User: The target is a DUF2325 domain-containing protein from Aquificaceae: MKVVVLGGHDRLKVHVSNIARRYGLQIEFINKETQNNIDSALACADWVLVFTSLVGHNMVKLAKRYAGERCIFCKGHGVCALEREIKKLMDRYEEDHIDT

The starting antibody Fv is: VH: QVQLVQSGAEVKKPGASVKVSCKASGYTFTLSSINWMRQAPGQGLEWMGWIATYNDETTYADKFQGRVTFTLDTSISTAYMELSRLRSDDTAVYYCARTRFGPGGIPLVKWGQGTLVTVSS VL: DVVMTQSPLSLPVTLGQPASISCRSSQSLTASPEYTFLHWYLQKPGQSPQLLIYLASNRAWGVPDRFSGSGSGTDFTLKISRVEAEDVGVYYCMQNLVSPKTFGQGTKLEIK

Co-folded model of the target and the binder:
Amino acid sequence: MKVVVLGGHDRLKVHVSNIARRYGLQIEFINKETQNNIDSALACADWVLVFTSLVGHNMVKLAKRYAGERCIFCKGHGVCALEREIKKLMDRYEEDHIDT
Amino acid sequence: QVQLVQSGAEVKKPGASVKVSCKASGYTFTLSSINWMRQAPGQGLEWMGWIATYNDETTYADKFQGRVTFTLDTSISTAYMELSRLRSDDTAVYYCARTRFGPGGIPLVKWGQGTLVTVSS
Amino acid sequence: DVVMTQSPLSLPVTLGQPASISCRSSQSLTASPEYTFLHWYLQKPGQSPQLLIYLASNRAWGVPDRFSGSGSGTDFTLKISRVEAEDVGVYYCMQNLVSPKTFGQGTKLEIK
């Protein structure tokens, strides 16, 4: 499962790698509007976590444009908020597979 | 099996509002979106927007912004579309459709049977 | 908005003969080598649309193998190898690479 995380301080990159390992996820961290292939990364992601306090207006527009209904708009910032949102997502995903 | 069952046909006068329901069964309602489309008689399909069933986030197509509202009642696995300030050119069949997310996700994979809304002057 | 243009808009076909429907988008729908966000739906007379093909070339569950989809970038094709009576209806392409989601105008397939 591929997750894109929009927003955050550069210091979160290490924590993103640790979370990806713990949950068995493919996580791409994007915190700069000038990063290459943002459009493709958003379109091909299974989920996009948008930390609204940490992204500019243009990033929100790109997320809505290319990921739309796959966006989760998250409050807060930092490692605890990121891991909390990932855990919520993974719990819901496991629940869906059981109920099919 | 996955089913989306919509409310019955409605006849409205210009200026009124209509609320169409879409009841889901056969899957976990909290891990998808409900998209709304319409089709005027003899015309093609037009996307109106979606509501995410896991957190009530909505997106409306620009054409409908300010006139349409999507809501949920997750306790009965039901989505609603309300269109206000109806005009004669809002006469159409309205559809809900489910998108499944995650690996192997499929857009608009199941559609409701449609709800005819007739707006007559 | 991404404009989806289908041709032909009307397609009379003899039973048992092949049919081909074209869809063109105003921008590329190919986001990566493995992902092209183009889908095909069939609306049979008096029914709601049903999914036929997703991600350009994948048949949905229960769709006969006489249906196939192909294409990438901006040009896409739906083919029916041998048309049967139950294939009558209106075929729509749809893109979901970018919001808003947009449909082609539809291609009405009829038995002549």

Where does it sit on the target?

Reply: The site centres on target E69, a loop residue that hydrogen bonds with VH S33 and VH N35 and forms a salt bridge with VL K101. VH also covers target W47, R92 and Y93, while VL meets the helical target residues A43, C44, R65 and Y66.

Numbering is sequential along each chain, and residues without a VH or VL label belong to the target. All structures and outcomes here are computed predictions, unconfirmed by experiment.

User: What happens in the first round, with VH G102K, VL Y35I and VL L97W?

Reply: The design comes out behind in the prediction, so the start remains the parent sequence. In CDR-L3, VL W97 lies against D39, A43 and Y66, where leucine only grazes the surface. VL I35 still meets C44, and VH K102 only brushes D46. Elsewhere, packing on M1, R65 and Y93 is lost, which may outweigh the tryptophan's added contact.

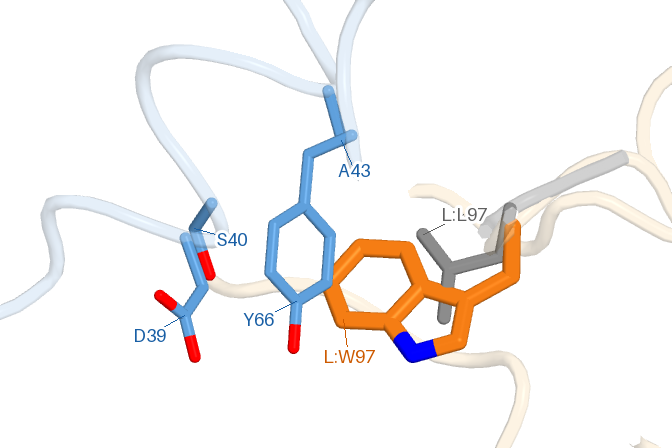
VL L97W is shown with target D39, S40, A43 and Y66, with the old side chain gray, the new one orange and target residues blue. These views use one predicted model apiece and draw its polar contacts as dashes; the text goes by what most predictions agree on, which may be fewer bonds.

User: What about VH G104S, in CDR-H3?

Reply: It comes out ahead and joins the parent sequence. Glycine has no stable contact, and serine just reaches D46. VH T28 gains a hydrogen bond to the E95 backbone, while VH P103 stops resting on D46. Serine may restrict the loop's flexibility, since its own contact explains little.

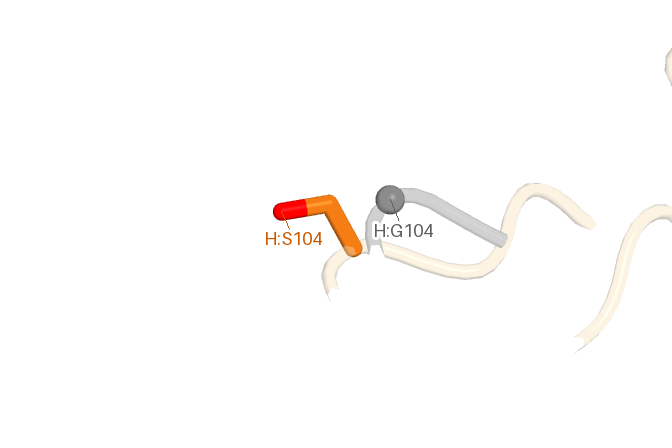
VH G104S is shown with no target residue near enough to draw.

User: And VH F101A, in the same loop?

Reply: The prediction puts it far behind. Phenylalanine spans W47, E69 and R70, whereas alanine reaches only W47. In CDR-H1, VH L31 also leaves W47 and VH T28 loses its bond to E95. Removing the ring probably leaves a gap that nothing in this parent sequence makes up for.

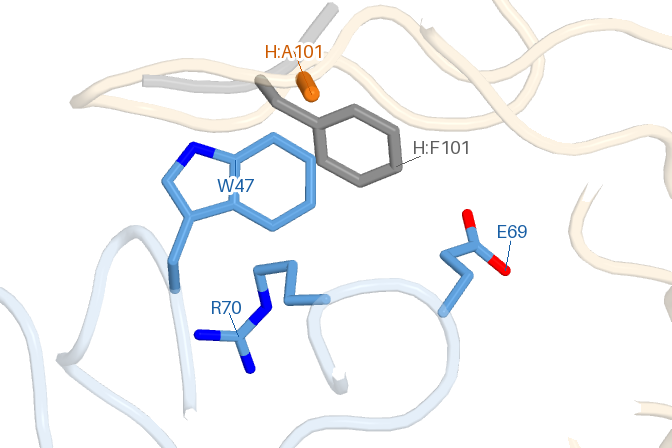
VH F101A is shown with target W47, E69 and R70.

User: How do VH S33N and VH G102Y fare together?

Reply: They come out far behind. In CDR-H1, VH S33 hydrogen bonds to the E69 side chain, but asparagine bonds to its backbone instead. VH Y102 packs against M1, D46 and Y93, where glycine makes little contact, yet VH T28 and VH L31 lose contacts. Either the altered bond or the added bulk could be responsible.

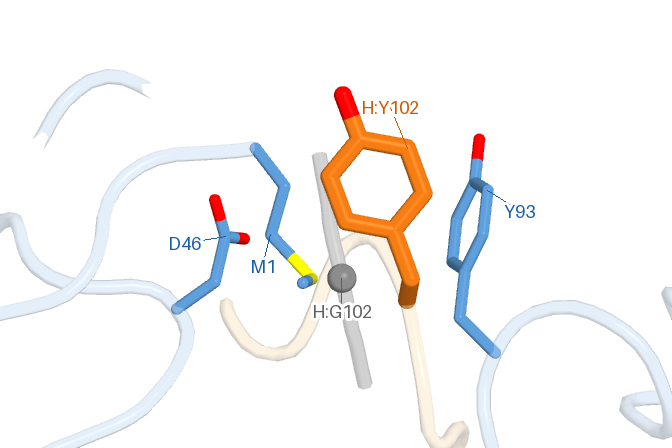
VH G102Y appears beside target M1, D46 and Y93.

User: What follows from VH L31I with VL Y35V?

Reply: This pair also falls far behind the parent sequence. VH L31 rests on W47, R92 and Y93; isoleucine keeps R92 but trades the aromatic residues for E95 and D96. In CDR-L1, VL V35 loses the tyrosine's contact with C44, and VL F37 leaves C44 too. Both beta-branched side chains seem to fit these nonpolar patches poorly, though their effects cannot be separated.

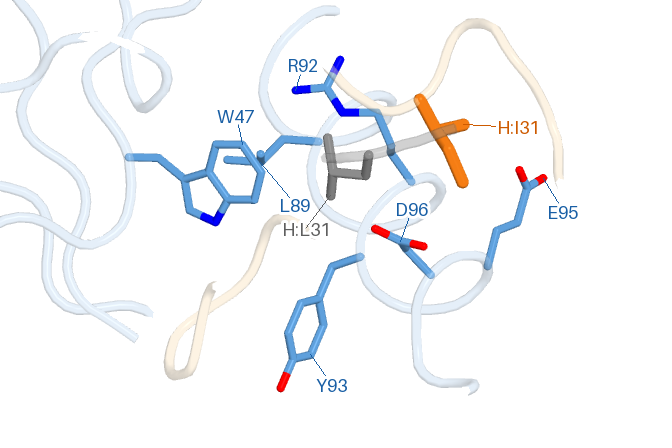
VH L31I is shown among target W47, L89, R92, Y93, E95 and D96.

User: And VH T28D with VH T99V?

Reply: They come out behind. VH T28 bonds to the E95 backbone and lies against E95 and D96, while aspartate puts a negative charge near E95, a plausible source of repulsion. In CDR-H3, VH V99 touches E69 as threonine does, but has no hydroxyl to offer it.

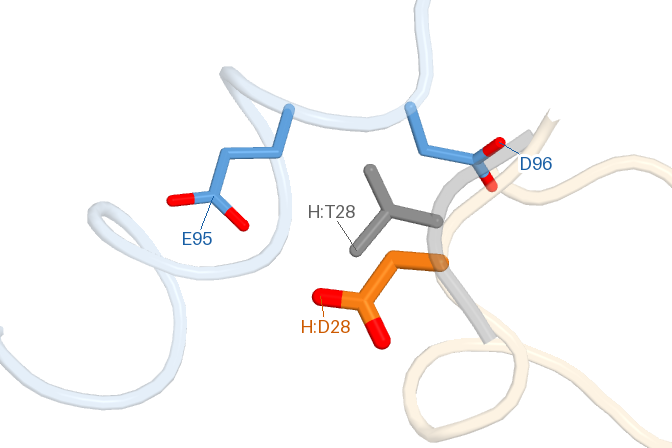
VH T28D is shown with target E95 and D96.

User: What about VH Y27F, VH P103L and VL S99R?

Reply: That combination lands far behind in the prediction. VH P103 in CDR-H3 sits against M1 and Y93; leucine gives this up and bonds to D46 through its backbone. VH F27 in CDR-H1 merely grazes D99, and VL R99 in CDR-L3 keeps the serine's contacts with R65. Losing proline's rigidity may matter, but no variant isolates it.

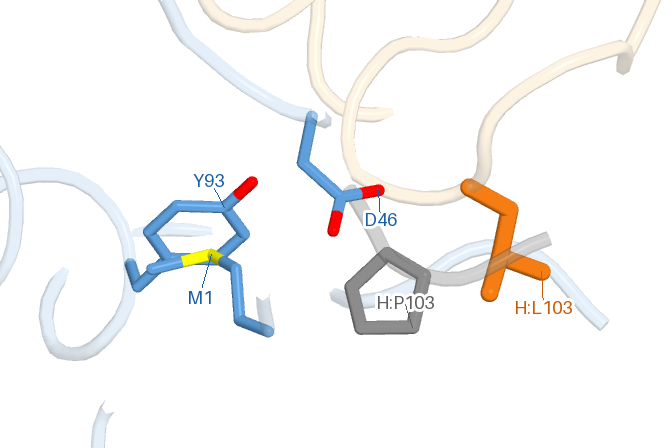
VH P103L appears with target M1, D46 and Y93.

User: How does the round with VH L31K, VH F101V and VL K101N go?

Reply: It comes out far behind. The antibody cannot be placed reliably, so its new contacts are unknown. In the parent sequence, VH L31 and VH F101 both cover W47, and VL K101 pairs with E69. Disturbing the nonpolar packing and the salt bridge together may remove too much support.

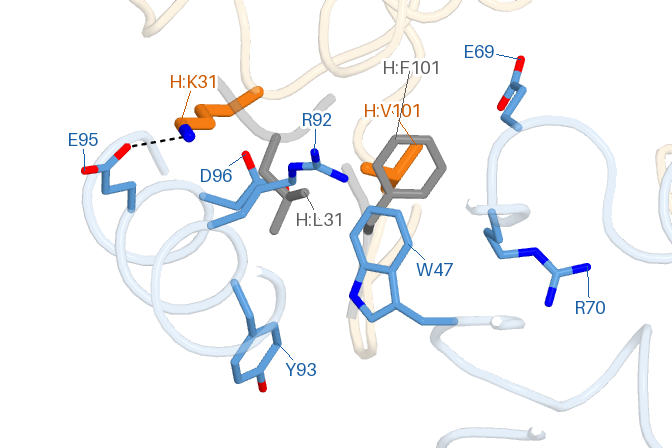
VH L31K and VH F101V are shown with target W47, E69, R70, R92, Y93, E95 and D96.

User: What does VH G26R do, in CDR-H1?

Reply: It comes out about level and is not kept. Neither residue holds a steady contact with the target. Nearby, VH T30 gains a hydrogen bond to D96 as VH T28 loses its bond to E95, possibly an even trade.

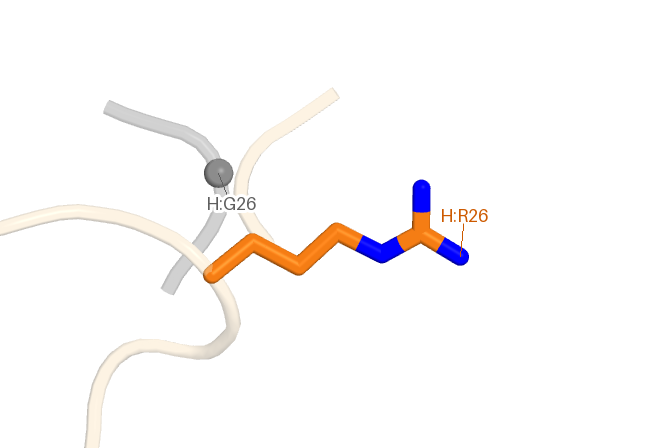
VH G26R is shown with no target residue within drawing range.

User: And VH W50Y with VL S99T?

Reply: The pair comes out ahead, and both replacements enter the parent sequence. In CDR-H2, VH Y50 preserves the tryptophan's packing on G68 and E69 and adds hydrogen bonds to their backbone. VL T99 keeps the serine's contacts with R65 and adds side-chain bonds to the backbone of K64 and R65. Exposed backbone here appears to suit well-placed hydroxyls, though either replacement could carry the gain.

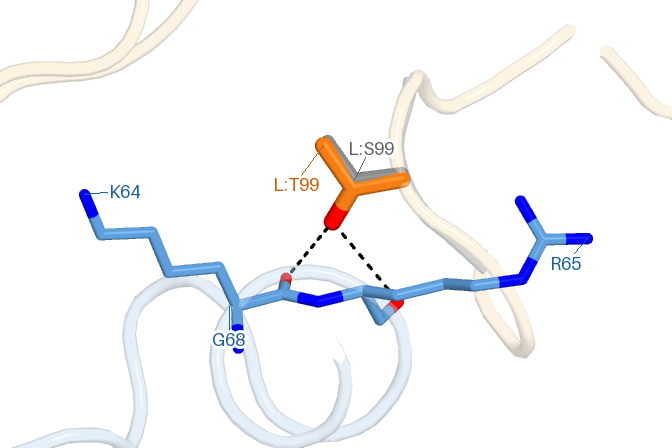
VL S99T is shown with target K64, R65 and G68.

User: What happens with VH G26R, VH F101S and VH L108K?

Reply: Together they come out ahead, giving a new parent sequence. VH S101 retains only W47 from the phenylalanine's contacts. However, VH K108 hydrogen bonds to T100, where leucine has no stable partner, and VH R26 brushes D99. CDR-H3 also settles differently: VH S104 bonds to D46, and VH P103 moves from M1 and Y93 to C44.

These gains, perhaps helped by positive charge near the target's acidic tail, may explain why losing the ring is tolerated here but not with alanine alone.

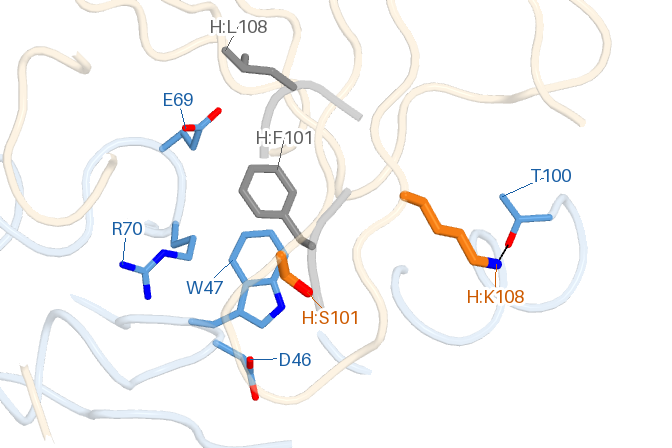
VH F101S and VH L108K appear with target D46, W47, E69, R70 and T100.

User: How about VH T30D, VH S33Y and VL Y35N?

Reply: The prediction places them far behind. VH D30 loses the threonine's bond to D96. VH Y33 still touches E69 but hydrogen bonds to the C71 backbone instead, and VL N35 exchanges packing on C44 for a bond to D46. The whole antibody shifts, with VH L31 leaving L89 and Y93. Tyrosine may be too large for the serine's place beside E69.

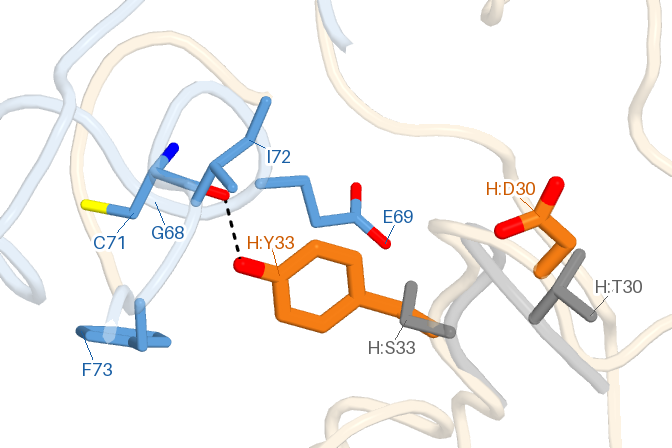
VH S33Y and VH T30D are shown with target G68, E69, C71, I72 and F73, with the old binder overlaid on the new pose.

User: What does VL Y35K do alone?

Reply: It comes out behind. Lysine still touches C44, as tyrosine does, but VH P103 moves back from C44 to M1 and Y93, and VH S104 loses its bonds to D46. This suggests that the tyrosine helps position the neighbouring CDR-H3 loop.

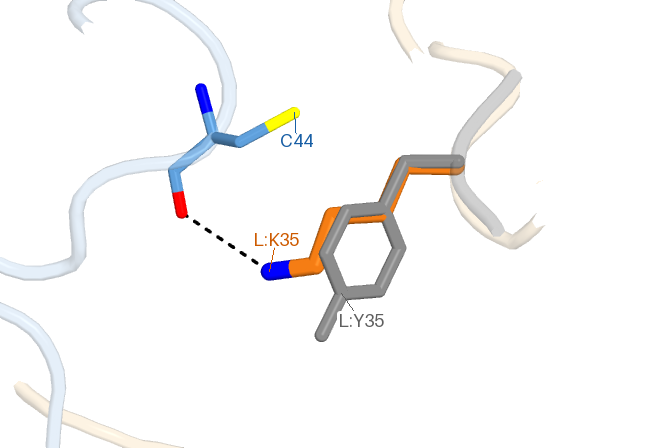
VL Y35K is shown beside target C44.

User: And VH T99K?

Reply: This replacement ends up behind the parent sequence. The threonine's hydrogen bond to E69 becomes a salt bridge, and VH R100 gains another with D96, so the contacts do not explain the result. One possibility is that a long lysine crowds a carboxylate already paired with VL K101.

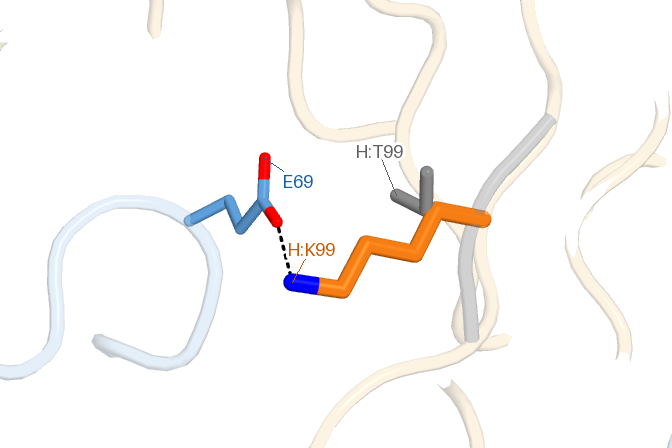
VH T99K is shown beside target E69.

User: What about the reversions VH S101F, VH S104G and VH K108L?

Reply: They come out behind. VH F101 regains E69 and R70, but VH G104 loses the bonds to D46 and VH L108 loses the bond to T100. As a set, the polar CDR-H3 residues appear to be worth more than the restored aromatic packing, and they stay.

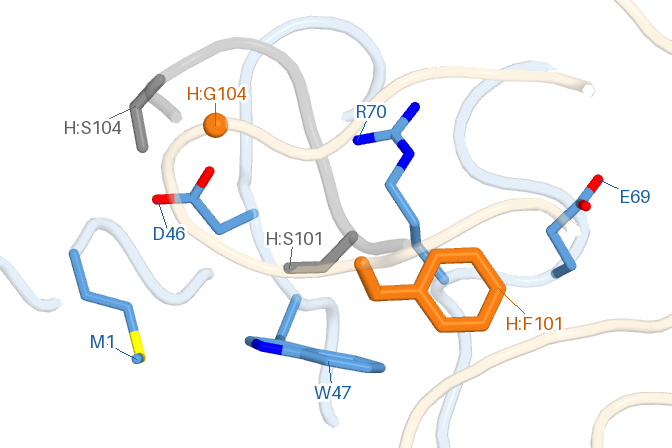
VH S101F and VH S104G appear with target M1, D46, W47, E69 and R70.

User: How does VH E57Q fare, in CDR-H2?

Reply: The prediction is essentially unchanged, so glutamate stays. Both side chains lie against F73, which suggests that this contact depends more on shape than on charge.

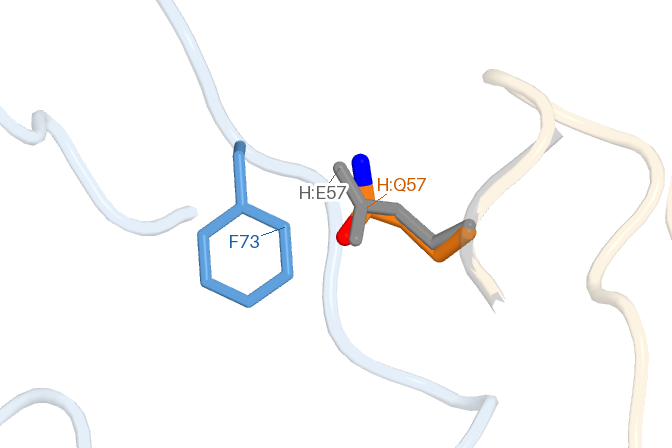
VH E57Q is shown with target F73.

User: And VH R100H with VL V98Q?

Reply: They roughly tie with the parent sequence and are not carried forward. VH H100 gives up the arginine's faint contact with H97. In CDR-L3, VL Q98 keeps the valine's packing on R65 and Y66 and adds a hydrogen bond to R65, which may do little more than replace a bond to water.

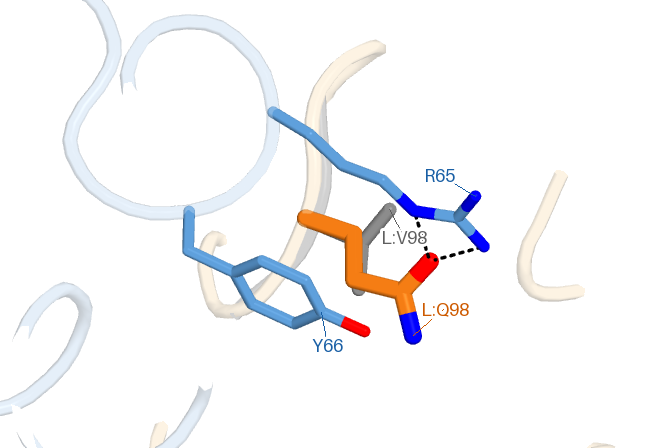
VL V98Q is shown with target R65 and Y66.

User: What about VH Y54V with VH N55S?

Reply: This CDR-H2 pair comes out about even, leaving the parent sequence as it is. VH V54 keeps I72 but loses the tyrosine's contacts with K88 and R92. VH S55 grazes only C71, where asparagine also brushes I72 and F73. The lost contacts seem to contribute little.

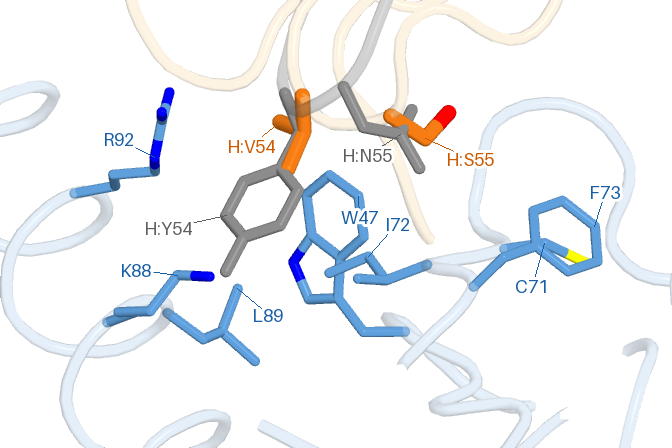
VH Y54V and VH N55S appear with target W47, C71, I72, F73, K88, L89 and R92.

User: Which design is best overall?

Reply: It is the parent sequence formed in round eleven: VH: QVQLVQSGAEVKKPGASVKVSCKASRYTFTLSSINWMRQAPGQGLEWMGYIATYNDETTYADKFQGRVTFTLDTSISTAYMELSRLRSDDTAVYYCARTRSGPSGIPKVKWGQGTLVTVSS VL: DVVMTQSPLSLPVTLGQPASISCRSSQSLTASPEYTFLHWYLQKPGQSPQLLIYLASNRAWGVPDRFSGSGSGTDFTLKISRVEAEDVGVYYCMQNLVTPKTFGQGTKLEIK

It carries VH G26R, VH W50Y, VH F101S, VH G104S, VH L108K and VL S99T. It comes out far ahead of the start in the prediction, with a confidently modelled interface.

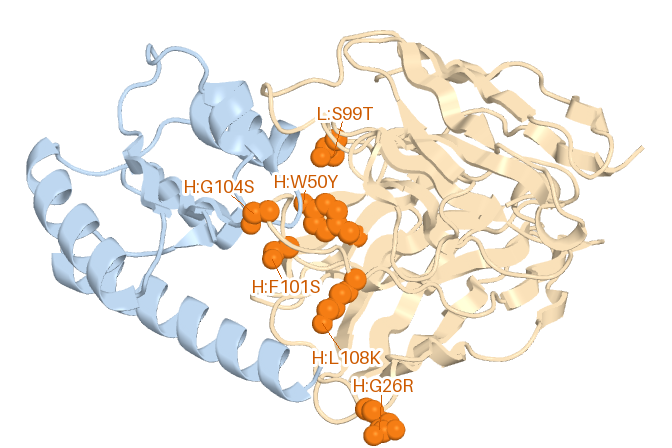
The final complex is shown with the target pale blue, the binder pale orange and side chains that differ from the start as orange spheres.

User: What does this target want from a binder?

Reply: The predictions favor surrounding E69 with compact hydrogen-bond donors, namely VH S33, VH N35 and VH T99, with VL K101 supplying the charge. They favor leucine at VH 31 against W47 and Y93, and aromatic VL Y35 and VL F37 over C44. Hydroxyls at VH 50 and VL 99 suit the target backbone between K64 and E69. In CDR-H3, VH S101, VH S104 and VH K108 are favored as a set, meeting W47, D46 and T100, with proline retained at VH 103. VH 54, VH 55, VH 57, VH 100 and VL 98 appear more tolerant.

Single replacements argue against lysine at VH 99 or VL 35, and against removing the VH 101 ring without compensating contacts. Combined replacements suggest, less firmly, avoiding larger residues at VH 33 and VH 102, and acidic ones at VH 28 and VH 30, which face the target's acidic tail.